Biochemist: The target is preprotein translocase subunit SecB, with this sequence: MQVIGFNFTKISAKRELKIENYSQNTNIEFLDLEKEKIELLKDLDAIKIIFKYSVEYKSNKEKEKPCAELIFEGHIVLALSKKESSDILKSWKKKQIPPNIQISLFNLILKKCSPKAVYIADELNIPSPVPLPKITPKQKEE

The starting minibinder is: MTLQERLNKAFLAYLIALHGGDEALTDRRLAELSAVMLEVINRQRRDRASGKSDKPPGALRFYYDPAKQ

The predicted pose of the binder on its target:
Amino acid sequence: MQVIGFNFTKISAKRELKIENYSQNTNIEFLDLEKEKIELLKDLDAIKIIFKYSVEYKSNKEKEKPCAELIFEGHIVLALSKKESSDILKSWKKKQIPPNIQISLFNLILKKCSPKAVYIADELNIPSPVPLPKITPKQKEE
Amino acid sequence: MTLQERLNKAFLAYLIALHGGDEALTDRRLAELSAVMLEVINRQRRDRASGKSDKPPGALRFYYDPAKQ
């Protein structure tokens, strides 16, 4: 199995005017899986997997509507042997992905999305989705 | 500690290491997180096979409350 493509199709961020007393959850999910034809891969099949990575910020007092959110959607293209391709397609009929492939995809999604989520949250003054180390005046002079 | 709590802790440890920029530490935290994710995925598969759940594909959810740090 080899990853031959990773592309974002949606990057979205929004916030309310005030973000206080929040908790957050991060979700990673697979929305769809399709066989693709790529002519450069004569002896391999290409599988496109549609993913969503999202971070929601919800008020601890009012959890009906998020006060901020970050959404990343995209797809991953895998080059697979005919055997692997058949196995993943059969598994997907039951809406499952083989566990070793699923973990590899999660790791890739985390690596690609987490740094971007931090950057975009900062751009909108949304609290960082990652707990940052405390900055003390003696350790950082700026 | 529940499996979900272990997942949340491993997730946060990975994110902190990633942001801190120590590549060796980040790799170790990712390996630890991956092991917990596999436990979660296997539990989801067992639950679905036994009919306890008919939920969609193995989505993962991670929770963090900064006030309870």
């Amino acid at each position: 199995m080899q990853v031959i493509g990773f592309n974002f199709t949606k990057i979205s961020a929004k916030r309310e005017l005030k973000i206080e007393n929040y908790s957050q959850n991060t979700n990673i999910e697979f929305l769809d899986l399709e066989k693709e034809k790529i002519e450069l891969l004569k002896d391999l099949d290409a599988i496109k997997i549609i993913f969503k990575y999202s971070v929601e910020y919800k008020s601890n007092k009012e959890k009906e509507k998020p006060c901020a959110e970050l959404i990343f959607e995209g797809h991953i293209v895998l080059a697979l042997s005919k055997k692997e391709s058949s196995d993943i397609l059969k598994s997907w009929k039951k809406k499952q992905i083989p566990p070793n492939i699923q973990i590899s995809l999660f790791n890739l999604i985390l690596k690609k999305c987490s740094p971007k989520a931090v950057y975009i949250a900062d751009e909108l003054n949304i609290p960082s989705p990652v707990p940052l180390p405390k900055i003390t005046p003696k350790q950082k002079e700026e | 500690m529940t499996l979900q709590e272990r997942l949340n802790k491993a997730f946060l440890a990975y994110l902190i290491a990633l942001h801190g920029g120590d590549e060796a530490l980040t790799d170790r935290r990712l390996a630890e997180l991956s092991a917990v994710m596999l436990e979660v995925i296997n539990r989801q598969r067992r639950d679905r096979a036994s009919g306890k759940s008919d939920k969609p594909p193995g989505a993962l959810r991670f929770y963090y409350d900064p006030a309870k740090q």

Structural biologist: All the structures and binding outcomes we discuss are computed predictions, not measurements.

Biochemist: Does M to D at position 37 of the binder improve recognition of the target?

Structural biologist: No, predicted recognition is far worse. M37, in the binder's second helix, rests against the target's I103 and F106. With aspartate, no reliable bound arrangement emerges, probably because burying a charge against those hydrophobic residues is costly. The starting design stays as our baseline.

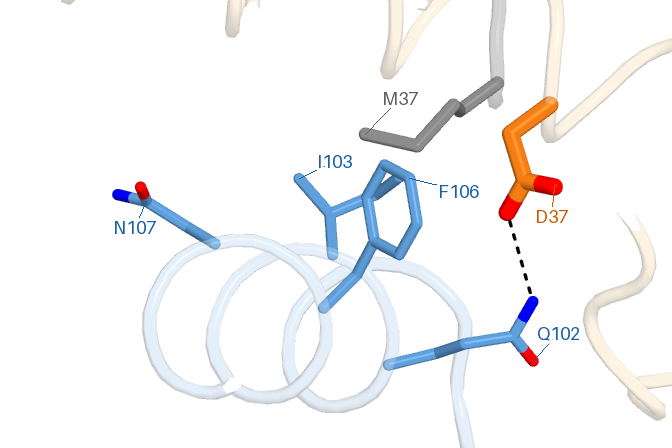
M to D at position 37, with the old side chain gray, the new one orange, and target residues including I103 and F106 blue. The close-ups each come from a single predicted structure, whose polar contacts are dashed; some don't hold up in repeat predictions, and the text doesn't count them.

Biochemist: Would P to T at position 66 be worth keeping?

Structural biologist: No, modelled binding declines. Either residue in this binder loop touches target Y22, but neighboring binder D65 loses target S23, even as binder Y64 gains hydrogen bonds. Proline's rigidity may help hold the loop in place.

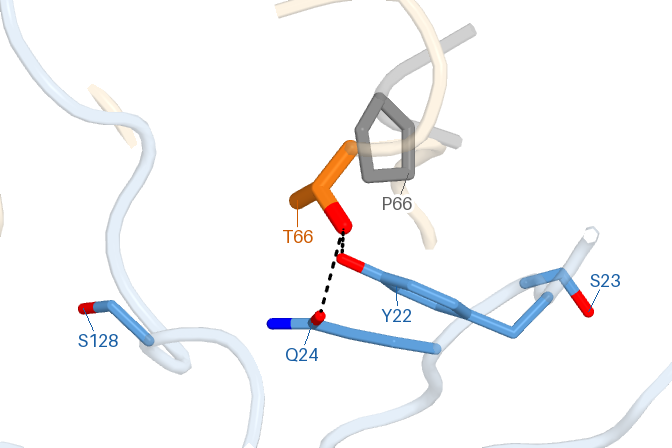
P to T at position 66, near target Y22, S23 and Q24.

Biochemist: I'm worried that L to D at position 30, R to Q at position 45 and Y to Q at position 63 might wreck binding. Should I be?

Structural biologist: No, predicted binding is about the same. In the binder's second helix, D30 hydrogen-bonds to target N107 where leucine simply touched it, while Q45 keeps target Q96 but loses P99. On the binder's strand, Q63 only grazes target N25, which tyrosine lay against. Gains and losses may cancel, and the baseline stands.

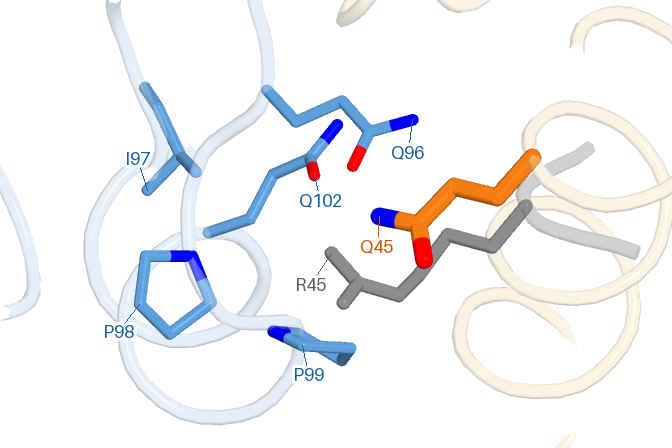
R to Q at position 45, near target Q96 and P99.

Biochemist: Does L to I at position 60 improve recognition?

Structural biologist: Yes, predicted recognition improves greatly. This binder strand residue keeps its backbone hydrogen bond to target I28 and its contact with F106, and now also nestles against I28. Isoleucine branches close to the backbone and favors strands, so it plausibly fits this hydrophobic spot better. Binder M37 also reaches target L110. This becomes the baseline.

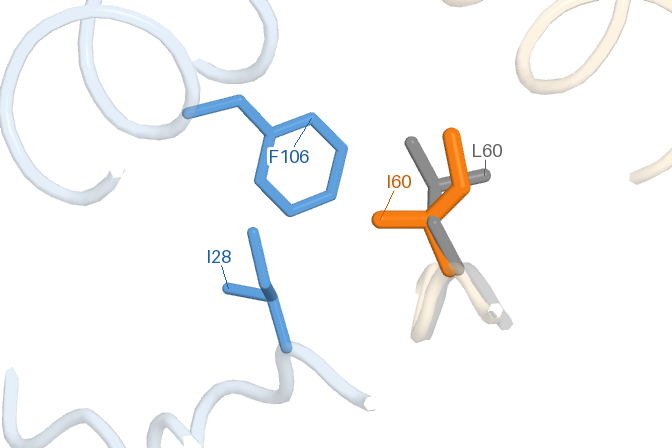
L to I at position 60, beside target I28 and F106.

Biochemist: Would H to I at position 19, M to Q at position 37 and D to L at position 65 be worth adopting?

Structural biologist: No, expected binding falls steeply, and the binder has no dependable placement. In the baseline, its first-helix H19 touches target V130 and L132, its M37 touches target I103, F106 and L110, and its loop residue D65 meets target S23. Polar glutamine may suit that hydrophobic patch poorly, but any of the three mutations could contribute.

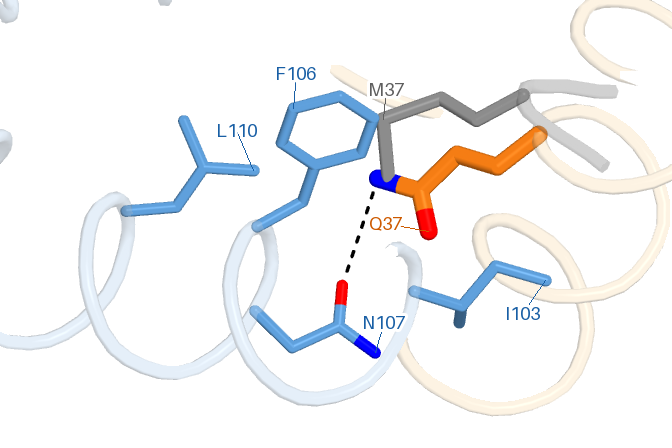
M to Q at position 37, near target I103, F106 and L110.

Biochemist: Should I worry about Y to L at position 14, I to N at position 60 and Y to G at position 64?

Structural biologist: Yes, binding is predicted to be much worse, with no convincing complex. Binder Y14 had leaned on target L110, binder I60 on target I28 and F106, and binder Y64 on target Q24. Asparagine and glycine remove hydrophobic surface and favor strands less, so they may undermine the pairing between the chains.

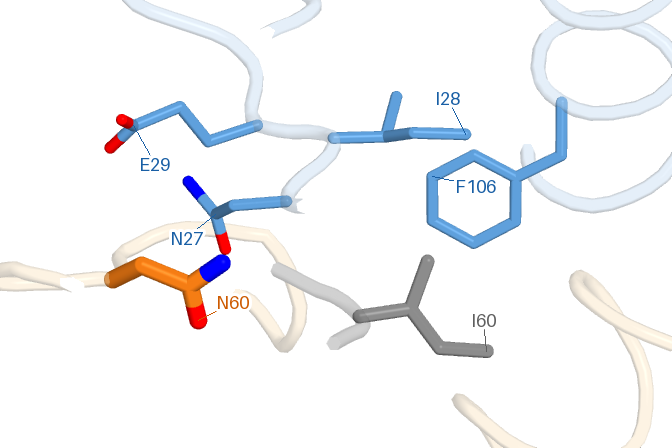
I to N at position 60, overlaid on the earlier design's pose beside target I28 and F106.

Biochemist: Do L to E at position 15, L to I at position 33 and F to N at position 62 improve recognition?

Structural biologist: No, computed recognition worsens sharply, leaving the binder's placement uncertain. Its L15 had touched target V130, while its L33 only brushed target L110. Its F62 had paired backbones with target T26 and covered T26 and I28. Making positions 15 and 62 charged or polar seems the likeliest cause, though neither is isolated.

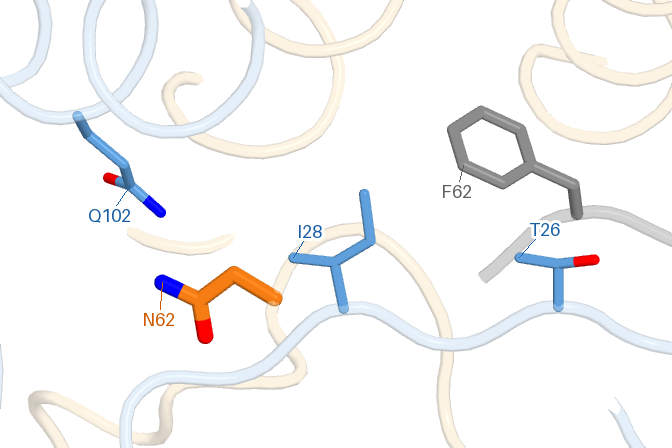
F to N at position 62, overlaid on the earlier design's pose beside target T26 and I28.

Biochemist: If L to Y at position 30 were adopted, would it be worth keeping?

Structural biologist: No, predicted binding declines a great deal. The baseline's leucine lies against target K111, whereas tyrosine lies against N107. Binder L18 and M37 lose contacts, while binder H19 gains some. The ring may be too bulky here, but the contacts alone don't explain so large a drop.

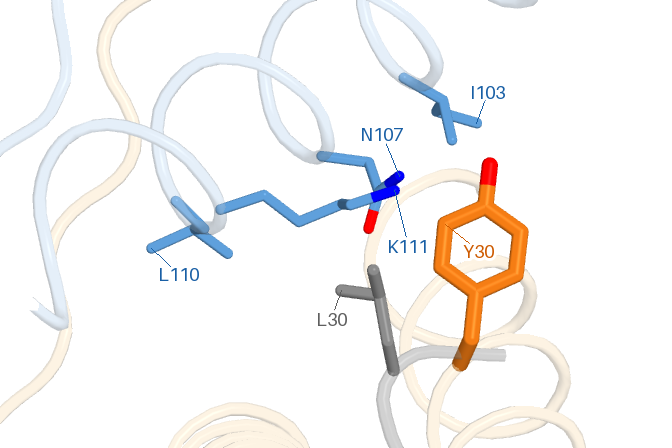
L to Y at position 30, near target N107 and K111.

Biochemist: Could Y to V at position 14 wreck binding?

Structural biologist: Yes, it is predicted to weaken binding severely. Tyrosine reaches from the binder's first helix to target L110, while valine finds no lasting partner. Binder M37 also loses target L110, and binder I41 loses target F106, suggesting that the large ring supports the surrounding packing.

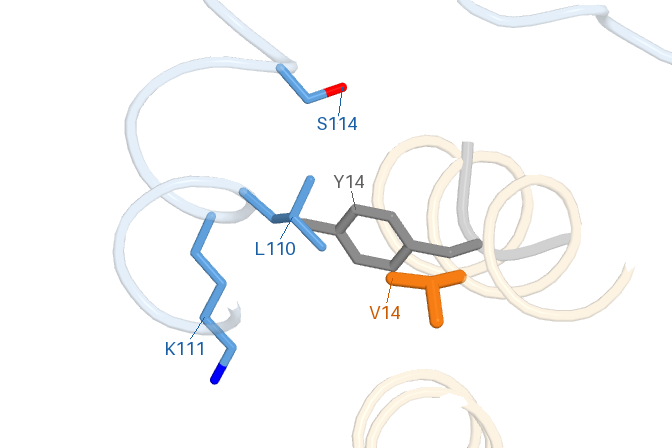
Y to V at position 14, near target L110, K111 and S114.

Biochemist: Do L to E at position 30, R to W at position 48 and R to T at position 61 give better recognition?

Structural biologist: Yes, modelled recognition improves. Binder E30 trades leucine's contact with target K111 for a hydrogen bond to N107. Binder T61 keeps target N25 and hydrogen-bonds to N27, which arginine only touched. Binder W48 gives up arginine's bond to the target's K94 backbone and just skims Q96. Polar partners for the two asparagines may be what helps, but no single mutation can take the credit. All three enter the baseline.

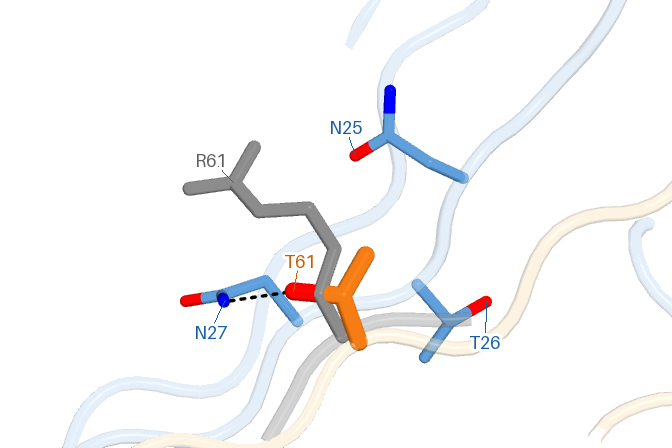
R to T at position 61, beside target N25 and N27.

Biochemist: Would I to F at position 16, I to V at position 60 and T to H at position 61 be worth keeping?

Structural biologist: No, predicted binding drops heavily. In the binder's first helix, position 16 shifts from target P131 to P133. Binder V60 retains the backbone pairing with target I28 and contact with F106, but positions 60 and 61 both lose hydrogen bonds to target N27. That may loosen the strand, although the bulkier phenylalanine could also matter.

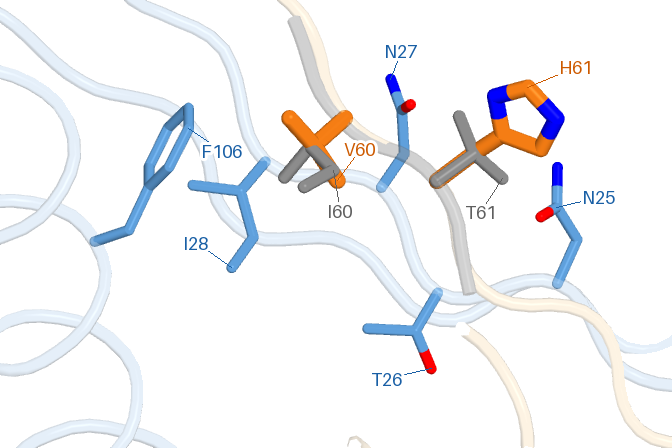
I to V at position 60 and T to H at position 61, near target N27, I28 and F106.

Biochemist: I'm worried about M to T at position 37. Should I be?

Structural biologist: Yes, binding is predicted to worsen. Threonine keeps target F106 but loses I103, and a new salt bridge from binder E30 to target K111 doesn't make up the difference. Methionine's long, flexible, nonpolar chain seems better able to span the patch.

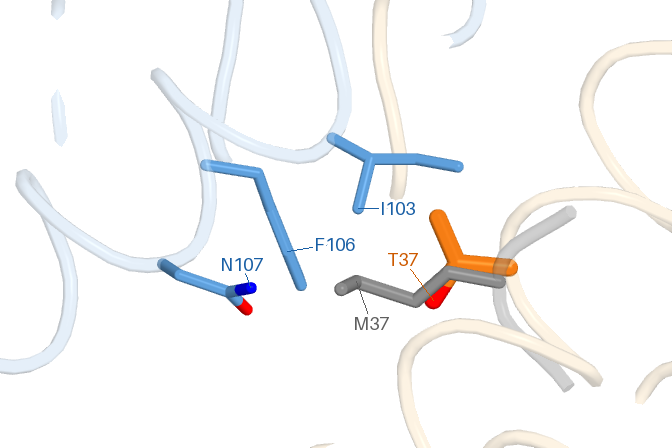
M to T at position 37, near target I103 and F106.

Biochemist: Does I to V at position 41 improve recognition?

Structural biologist: No, computed recognition is essentially unaffected. The smaller residue in the binder's second helix still meets target P99 and Q102 but loses I103, and binder E30 loses its hydrogen bond to target N107. The site appears to tolerate this trimming, but the baseline keeps isoleucine.

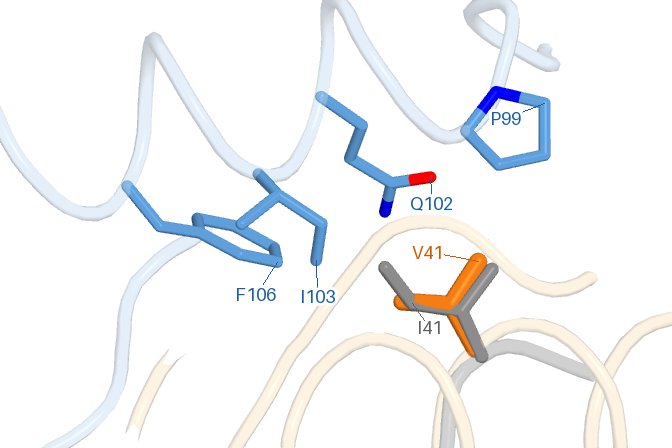
I to V at position 41, near target P99, Q102 and I103.

Biochemist: Would L to R at position 33, A to E at position 59 and Y to Q at position 63 be worth adopting?

Structural biologist: No, expected binding is far poorer. Binder R33 gains a hydrogen bond to target N107, but binder S34 loses its own, and binder Q63 largely lets go of target N25. Where alanine sat against target E29, binder E59 bonds to target N27 but brings two negative charges together. Repulsion is a plausible contributor.

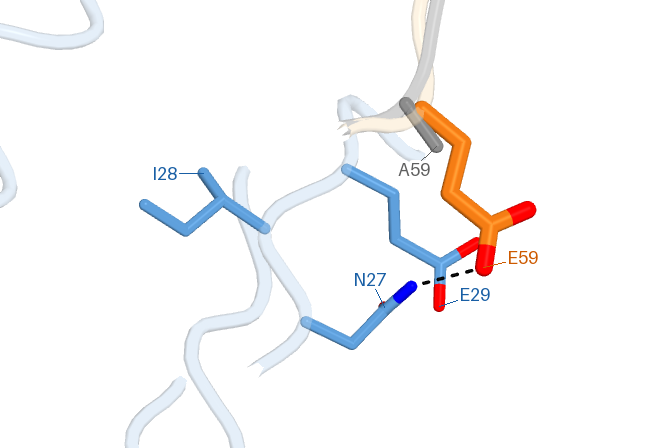
A to E at position 59, beside target N27 and E29.

Biochemist: Should I worry about L to S at position 15, M to I at position 37 and T to S at position 61?

Structural biologist: Yes, predicted binding suffers badly. Binder S15 still touches target V130, though with less hydrophobic surface to offer. Binder I37 keeps target F106 but misses I103, and binder S61 keeps the bond to target N27 but loses N25. The shorter side chains probably fill the interface less well.

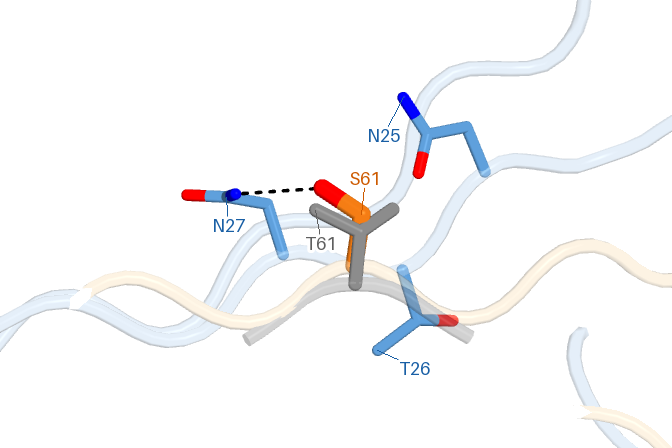
T to S at position 61, beside target N25 and N27.

Biochemist: Does G to L at position 58 improve recognition?

Structural biologist: Yes, it is predicted to. Glycine in this binder loop offered only a backbone hydrogen bond to target Q102. Leucine instead bonds backbone to backbone with target F30 and settles against W92, K95, Q96 and I97. It appears to extend the strand pairing while covering more surface. Binder W48 also gains a bond to the target's K94 backbone. This is the new baseline.

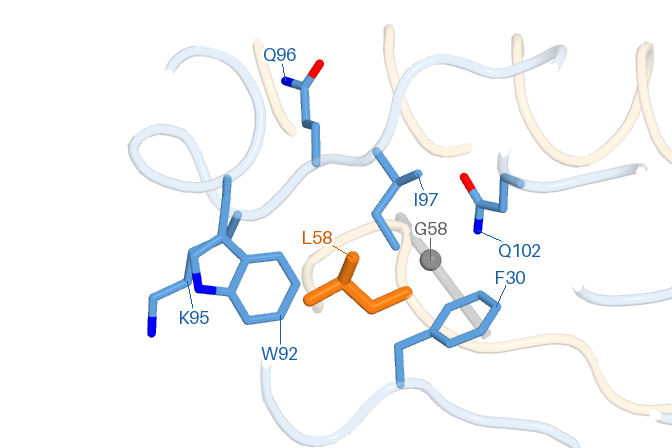
G to L at position 58, near target F30, W92, K95 and I97.

Biochemist: Would F to P at position 11, E to D at position 30 and R to K at position 45 be worth keeping?

Structural biologist: No, modelled binding declines. Binder F11 had rested on target T26 and L110, whereas proline hardly reaches the target and may distort the first helix. Binder D30 keeps the bond to target N107, but binder K45 lacks arginine's hydrogen bonds to target Q96 and the I97 backbone. This round can't separate those effects.

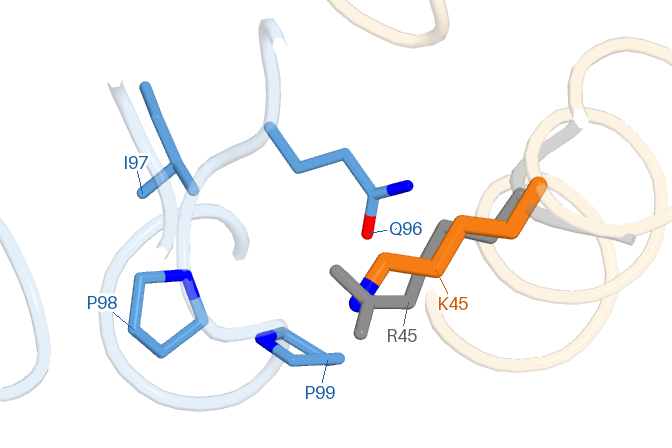
R to K at position 45, near target Q96, I97 and P99.

Biochemist: Which design comes out best overall?

Structural biologist: The one carrying L to E at position 30, R to W at position 48, G to L at position 58, L to I at position 60 and R to T at position 61. It has a confidently modelled interface and is predicted to bind far better than the start.

Its sequence is: MTLQERLNKAFLAYLIALHGGDEALTDRREAELSAVMLEVINRQRRDWASGKSDKPPLAITFYYDPAKQ

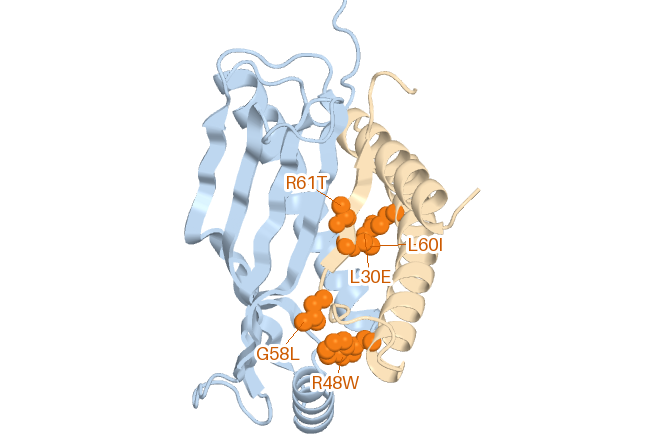
The final complex, with the target pale blue, the binder pale orange and side chains that differ from the start as orange spheres.

Biochemist: So what does this target want from a binder?

Structural biologist: The predictions favor a strand and adjoining loop whose backbone pairs with target Q24, T26, I28 and F30. Along that stretch of the binder, they favor leucine at 58 against target W92 and isoleucine at 60 against target F106. Phenylalanine at 62 and threonine at 61, bonding to target N27, also look suitable, though that evidence comes from combined mutations. Proline is preferred to threonine at 66.

On the binder's helices, they favor a large ring at 14 against target L110 and methionine at 37 across target I103 and F106. The best design also keeps hydrophobic residues at 11, 15 and 41, with hydrogen-bonding glutamate at 30 and arginine at 45.

They disfavor short or polar side chains at binder position 37, valine at 14 and tyrosine at 30. Less certainly, they argue against polar residues at 15, 60 and 62, proline at 11, and a negative charge at 59 beside the target's E29.